# Side-chain changes in a minibinder against archaeal ACR

The target is ACR, from Archaea.

Target sequence: MIRNKTSKKVLARNLKHCHSAWAKGLGCMFTFSMKHALIFHFKKQAYADLHMFFVFHPIDVLWLDGKKRVVDLEKKLLPFTYRSARCKSKFVLEFEPGTIQKTRTKLGDLIYFANNA

Starting binder sequence: QEEESGEESEEEREKRKEYIEMAINAIRKYSEKLINAIESGASEAEIRRLANILDILIEILDFLLQ

In silico complex, binder last:
Amino acid sequence: MIRNKTSKKVLARNLKHCHSAWAKGLGCMFTFSMKHALIFHFKKQAYADLHMFFVFHPIDVLWLDGKKRVVDLEKKLLPFTYRSARCKSKFVLEFEPGTIQKTRTKLGDLIYFANNA
Amino acid sequence: QEEESGEESEEEREKRKEYIEMAINAIRKYSEKLINAIESGASEAEIRRLANILDILIEILDFLLQ
């Protein structure tokens, strides 16, 4: 489960942790809907650019620092787009579209999720 | 963990082939779009946009070929 501790809302109930280069590279490619949220883990803070090629649905995105605070976000990132990272992040979270709006998630919000099981 | 496996199931192999074919088809499509844009005198910004898309598609193909 992923929660916004600042807004006290649930962002997602089901999640998949992506640690490997393959899991992060594949991401949401070749999918038509989000079945679960994705958490991309990086060993070091880095600029995590995203592409939406072969992703056949929009997504909501959160970029988090090492303390799990939202440092960047994108609502309804569309198929066939590219989104450059504006900040270094340690985690990138991907959700079904509308999640950021529904939960009123904003920059600086504190996010909770269990670390890797 | 990031580790190369020497074993891939028949189903996984078939999916990888399908994804590679989709990437190749998209590269062909956007290559044609770029050529048409140059021939029709499109703006430099539009030509660069199409070239950037091709760069991303080639990176995806390279990833799928690993």

All structures and binding effects described here are computed predictions and should not be taken as experimental findings.

## Positions along the two helices

Step 1 makes Y19F and F63L in the starting binder, our first reference. The predicted change in binding is a decrease. Position 19, on helix 1, loses a hydroxyl, and position 63, on helix 2, trades a ring for a smaller branched chain. Neither design has a reliable pose on the target, so contacts cannot explain the decline.

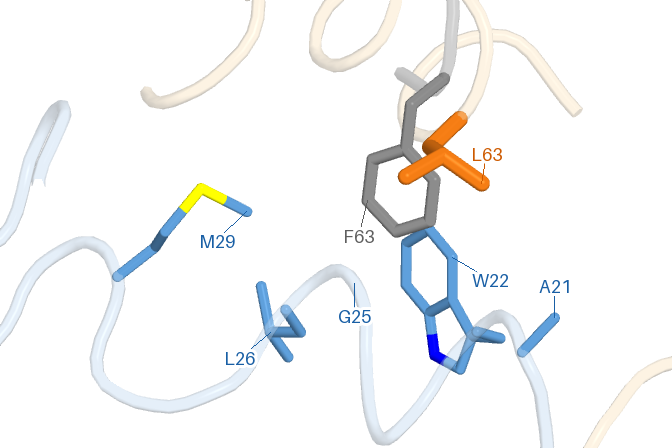
F63L near target A21, W22, G25, L26 and M29, with the old side chain in gray, the new one in orange and target residues in blue. Throughout, dashed lines are the polar contacts of just the one model drawn; the description keeps to bonds found in a majority of the models.

If the reference undergoes Y19R and F63L, as in step 2, its complex is predicted to form less readily. Position 19 now carries a flexible, positively charged side chain, and the pose stays uncertain. F63L is common to both steps but is never tested alone.

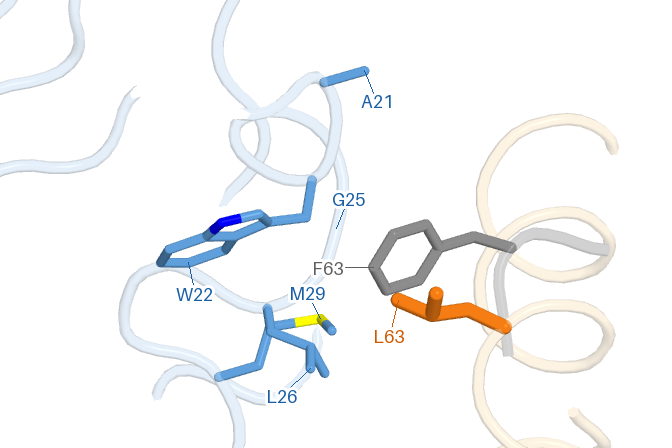
F63L beside target A21, W22, G25, L26 and M29.

Step 3, Y19M with I53L, weakens predicted binding. Methionine replaces a ring with a flexible chain, while leucine moves the branch point of a helix 2 side chain. Again there is no dependable pose to interpret.

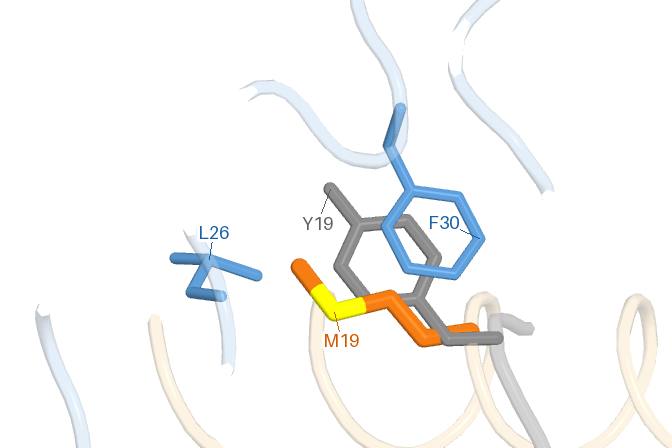
Y19M with target L26 and F30.

Step 4 enters L57F and I60T, and the predicted verdict is an impaired binder. Helix 2 gains bulk at one position and a polar hydroxyl at the other, without settling onto the target. The starting design remains the reference.

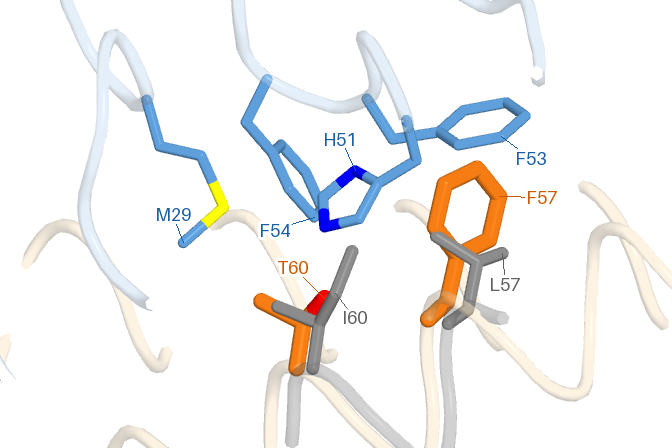
I60T and L57F near target M29, H51, F53 and F54.

## Facing target F54, F80 and Y82

With A26L and I56Q in step 5, predicted affinity improves greatly over the reference. A confident pose appears, in which binder L26 on helix 1 rests against target F54 and F80, and binder Q56 on helix 2 meets target H51. Leucine reaches farther than alanine and plausibly fills a hydrophobic space beside the two phenylalanines, though this step alone cannot divide the credit. Both changes carry forward into the new reference.

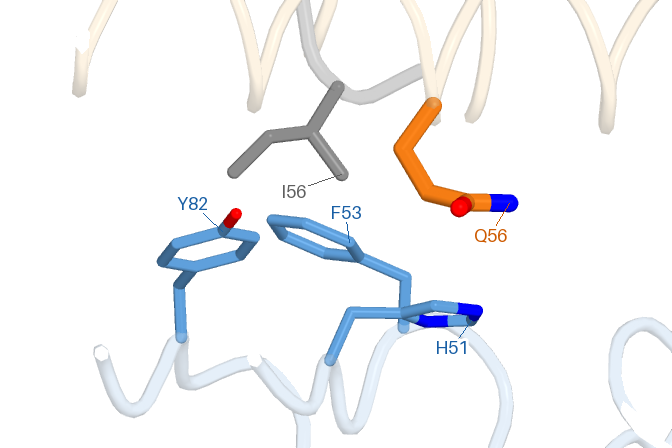
I56Q among target H51, F53 and Y82.

For step 6, R49K with D62E, the predicted change in binding is essentially none. Lysine at binder position 49 lies against target Y82 as arginine did, and both offer a long chain with a positive tip. Binder position 62 makes no lasting contact with either acidic residue. The reference stays.

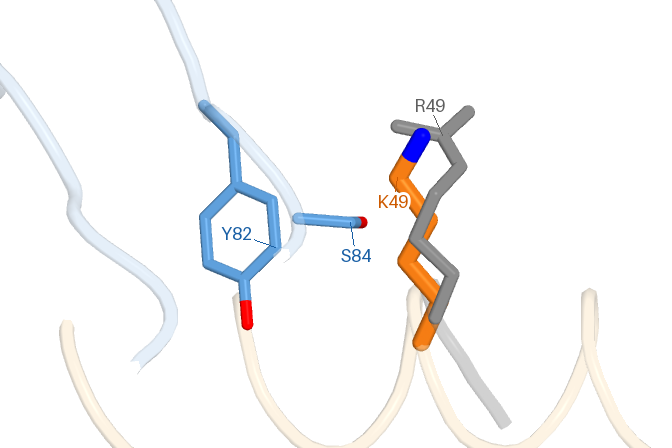
R49K beside target Y82 and S84.

If the binder takes L26F and I60V in step 7, the complex is expected to form far less readily. Binder F26 still meets target F54 and F80, and V60, like I60, meets target M29 and F54, but the pose shifts.

Binder Y19 leaves target F54 and F56, while binder M22 exchanges target F80 for F30 and F56, and binder R16 reaches target W22. A bulkier ring at 26, a shorter chain at 60, or both may disturb the fit. Keeping the same partners does not guarantee the same packing.

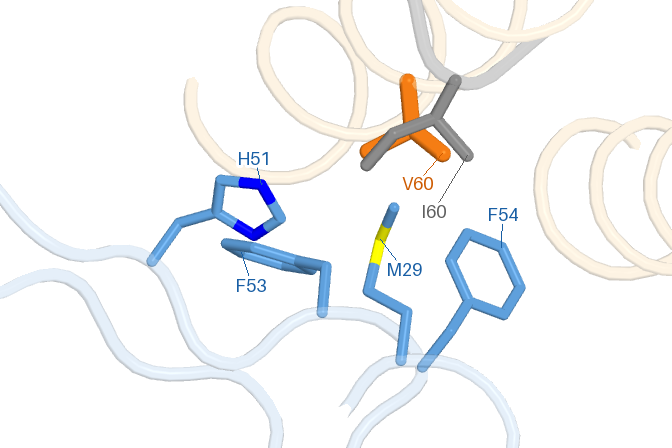
I60V near target M29, H51, F53 and F54.

Step 8, R49V with I60V, sharply weakens modelled binding. The confident pose disappears. Valine is shorter than either original residue, so it may fall short of target Y82 from position 49, and of target M29 and F54 from position 60. I60V has now accompanied two large losses, which makes it suspect without proving it responsible.

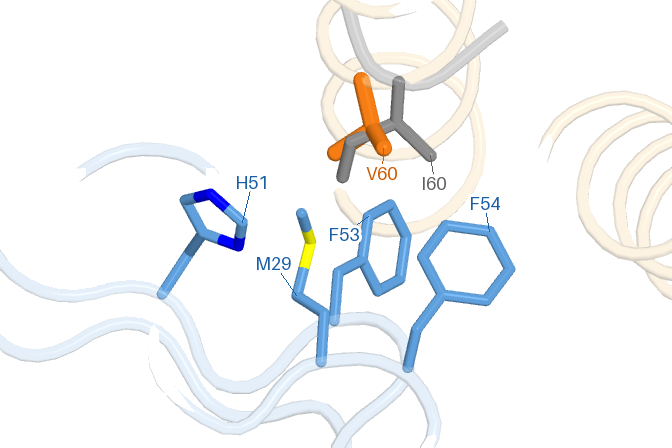
I60V with target M29, H51, F53 and F54.

## Around target F30 and F53, and the binder's ends

The step 9 variant carries L57I and L64F and is predicted to be a much poorer binder. Binder I57 keeps the contact with target F53, and F64 adds target F54 to the F30 contact that leucine made. Farther along helix 2, however, binder R49 loses target Y82 and binder Q56 loses target H51. The larger ring or the altered branching may change how the helix sits, so that a local gain costs contacts elsewhere.

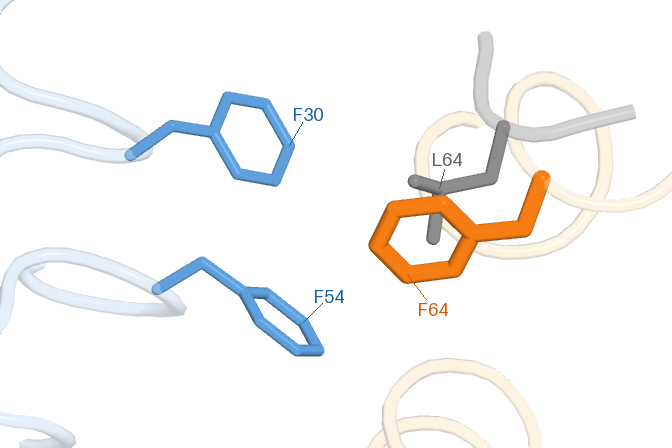
L64F beside target F30 and F54.

With Q1G and R49K in step 10, predicted affinity stays about level with the reference. Binder position 1, in a terminal loop, has no persistent target contact before or after. Binder K49 again preserves the contact with target Y82, supporting the idea that either long basic residue serves here. Neither change is kept.

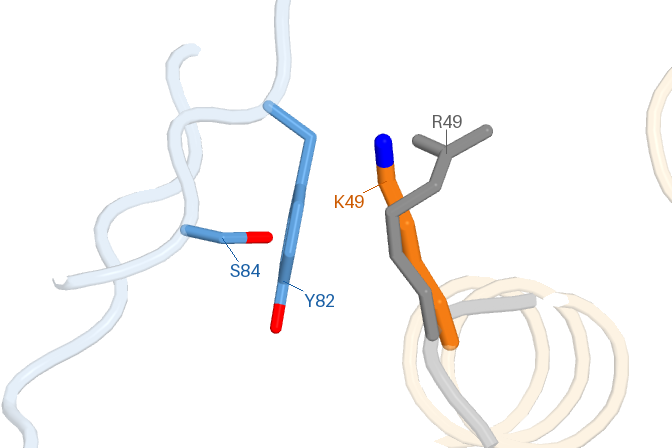
R49K with target Y82 and S84.

For Y30E and F63M in step 11, the predicted effect on binding is a decrease. Binder Y30, on helix 1, leans on target F53, whereas glutamate finds no stable partner. Binder F63 touches target W22 and F30, but methionine retains only F30. Binder R49 also loses target Y82. Both changes remove a ring from an aromatic neighborhood, and the lost packing probably explains the decline.

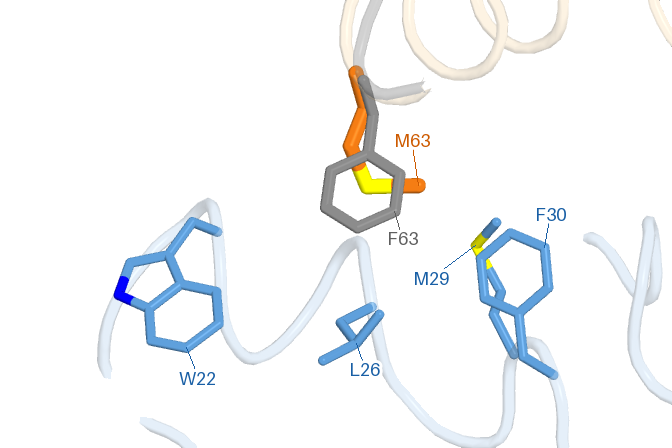
F63M near target W22, L26, M29 and F30.

## The central hydrophobic face

If the binder undergoes A23P and L26A in step 12, its complex is predicted to form much less readily. Binder P23 touches target F54 as alanine did, but A26 keeps only F54 and loses target F80. The pose moves: binder Y19 parts from target F54 and F56, binder M22 swaps target F80 for F30, and binder E12 and R16 reach target W22.

The lost reach at 26 fits the reading of step 5. Proline also lacks the backbone hydrogen-bond donor that a helix uses, so either change could be harmful.

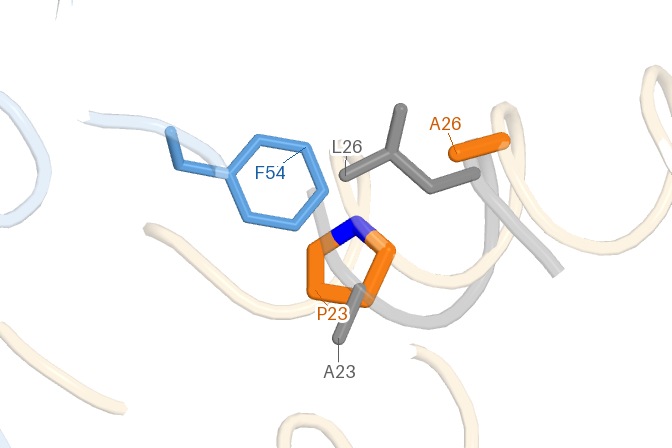
L26A and A23P beside target F54, with the old binder laid onto the new pose.

Step 13, A23M with L26V, greatly weakens predicted binding. No trustworthy pose remains. Methionine may crowd the space where binder A23 meets target F54, and valine may be too short to bridge target F54 and F80. Alanine, valine and phenylalanine at 26 all appear in designs that fare worse than the reference, though always alongside another change.

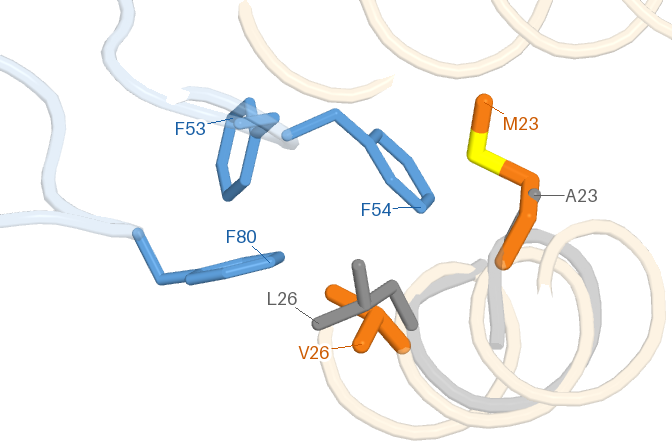
L26V and A23M near target F53, F54 and F80, with the variant laid onto the earlier design's pose.

Step 14 enters L57W and F63V, and the modelled verdict is a severely impaired binder. This variant also lacks a confident pose. Tryptophan may be too large where binder L57 sits against target F53, while valine may be too small to span target W22 and F30 as binder F63 does.

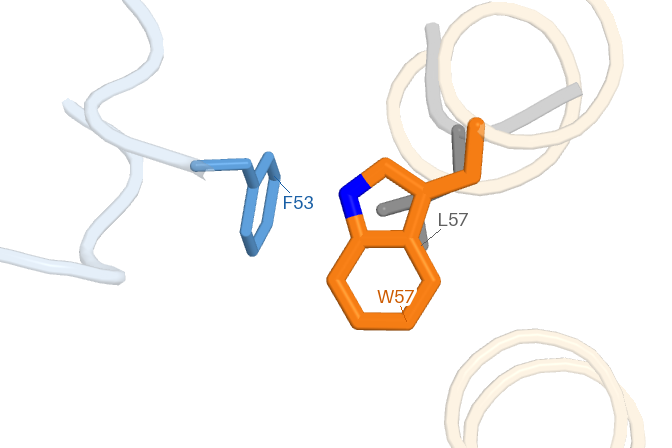
L57W beside target F53, with the variant laid onto the earlier design's pose.

With Y19L and I53V in step 15, predicted affinity falls far below the reference. Binder Y19 normally contacts target F30, F54 and F56, and binder I53 contacts target F53 and Y82. The variant has no reliable pose, perhaps because both replacements offer less surface to these rings. Since even Y19F was part of a setback, ring size may not be the whole explanation at 19.

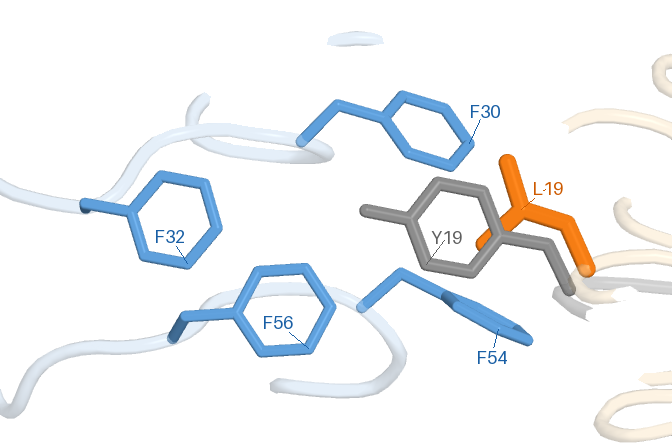
Y19L among target F30, F32, F54 and F56.

## Beside target H51 and Y82

For step 16, E32T with Q56I, the predicted change in binding is an increase. Binder position 32, on helix 1, has no steady contact as either residue. Binder I56 keeps glutamine's contact with target H51 and adds target Y82, suggesting that a hydrophobic chain suits these two rings better than an amide does. An indirect effect of E32T cannot be excluded. Both changes are kept.

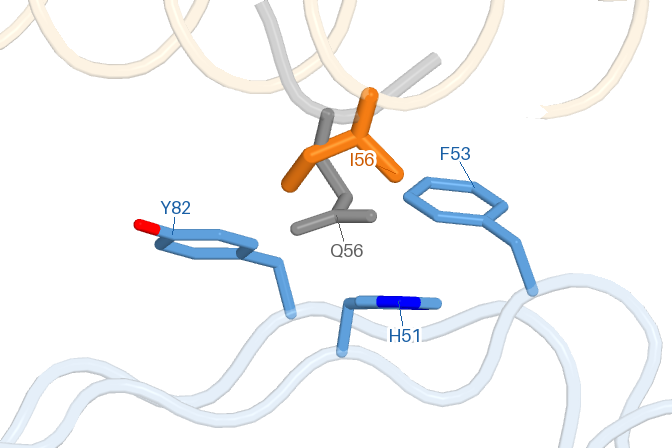
Q56I among target H51, F53 and Y82.

## What the target favors

The step 16 design is the best overall, with a confident interface and far better predicted binding than the start.

Final binder sequence: QEEESGEESEEEREKRKEYIEMAINLIRKYSTKLINAIESGASEAEIRRLANILDILIEILDFLLQ

Because position 56 has returned to isoleucine, only A26L and E32T distinguish it from the start. Of these, only L26 touches the target, making it the likelier source of the gain.

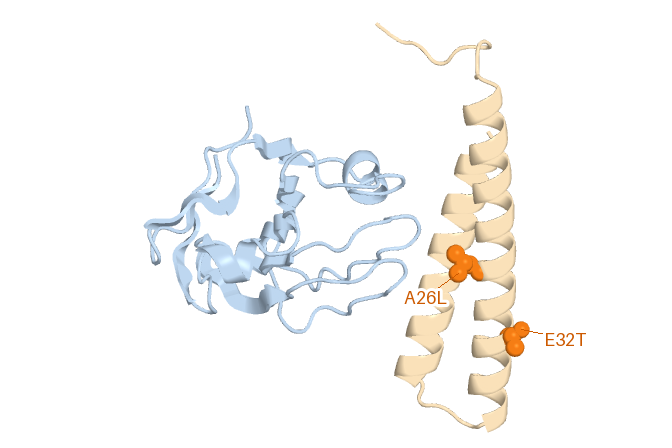
The whole final complex, with the target in pale blue, the binder in pale orange and side chains that differ from the start as orange spheres.

The predictions favor a closely fitted hydrophobic face against a largely aromatic site, formed mostly by target loops. On binder helix 1, they favor leucine at 26 against target F54 and F80, and a small alanine at 23 against F54. Binder Y19 and M22 together cover target F30, F54, F56 and F80, while binder Y30 lays a ring on target F53.

On helix 2, they favor isoleucine at 53 and 56 around target F53, H51 and Y82, and at 60 against target M29 and F54. Leucine suits 57 against target F53 and 64 against target F30, while phenylalanine at 63 spans target W22 and F30. Arginine or lysine serves at 49 beside target Y82.

Because changes came in pairs, these preferences are inferences. The predictions argue against removing the binder's rings at 19, 30 and 63, shortening 26, 49, 53 or 60, adding bulk at 23, 26, 57 or 64, and placing proline at 23.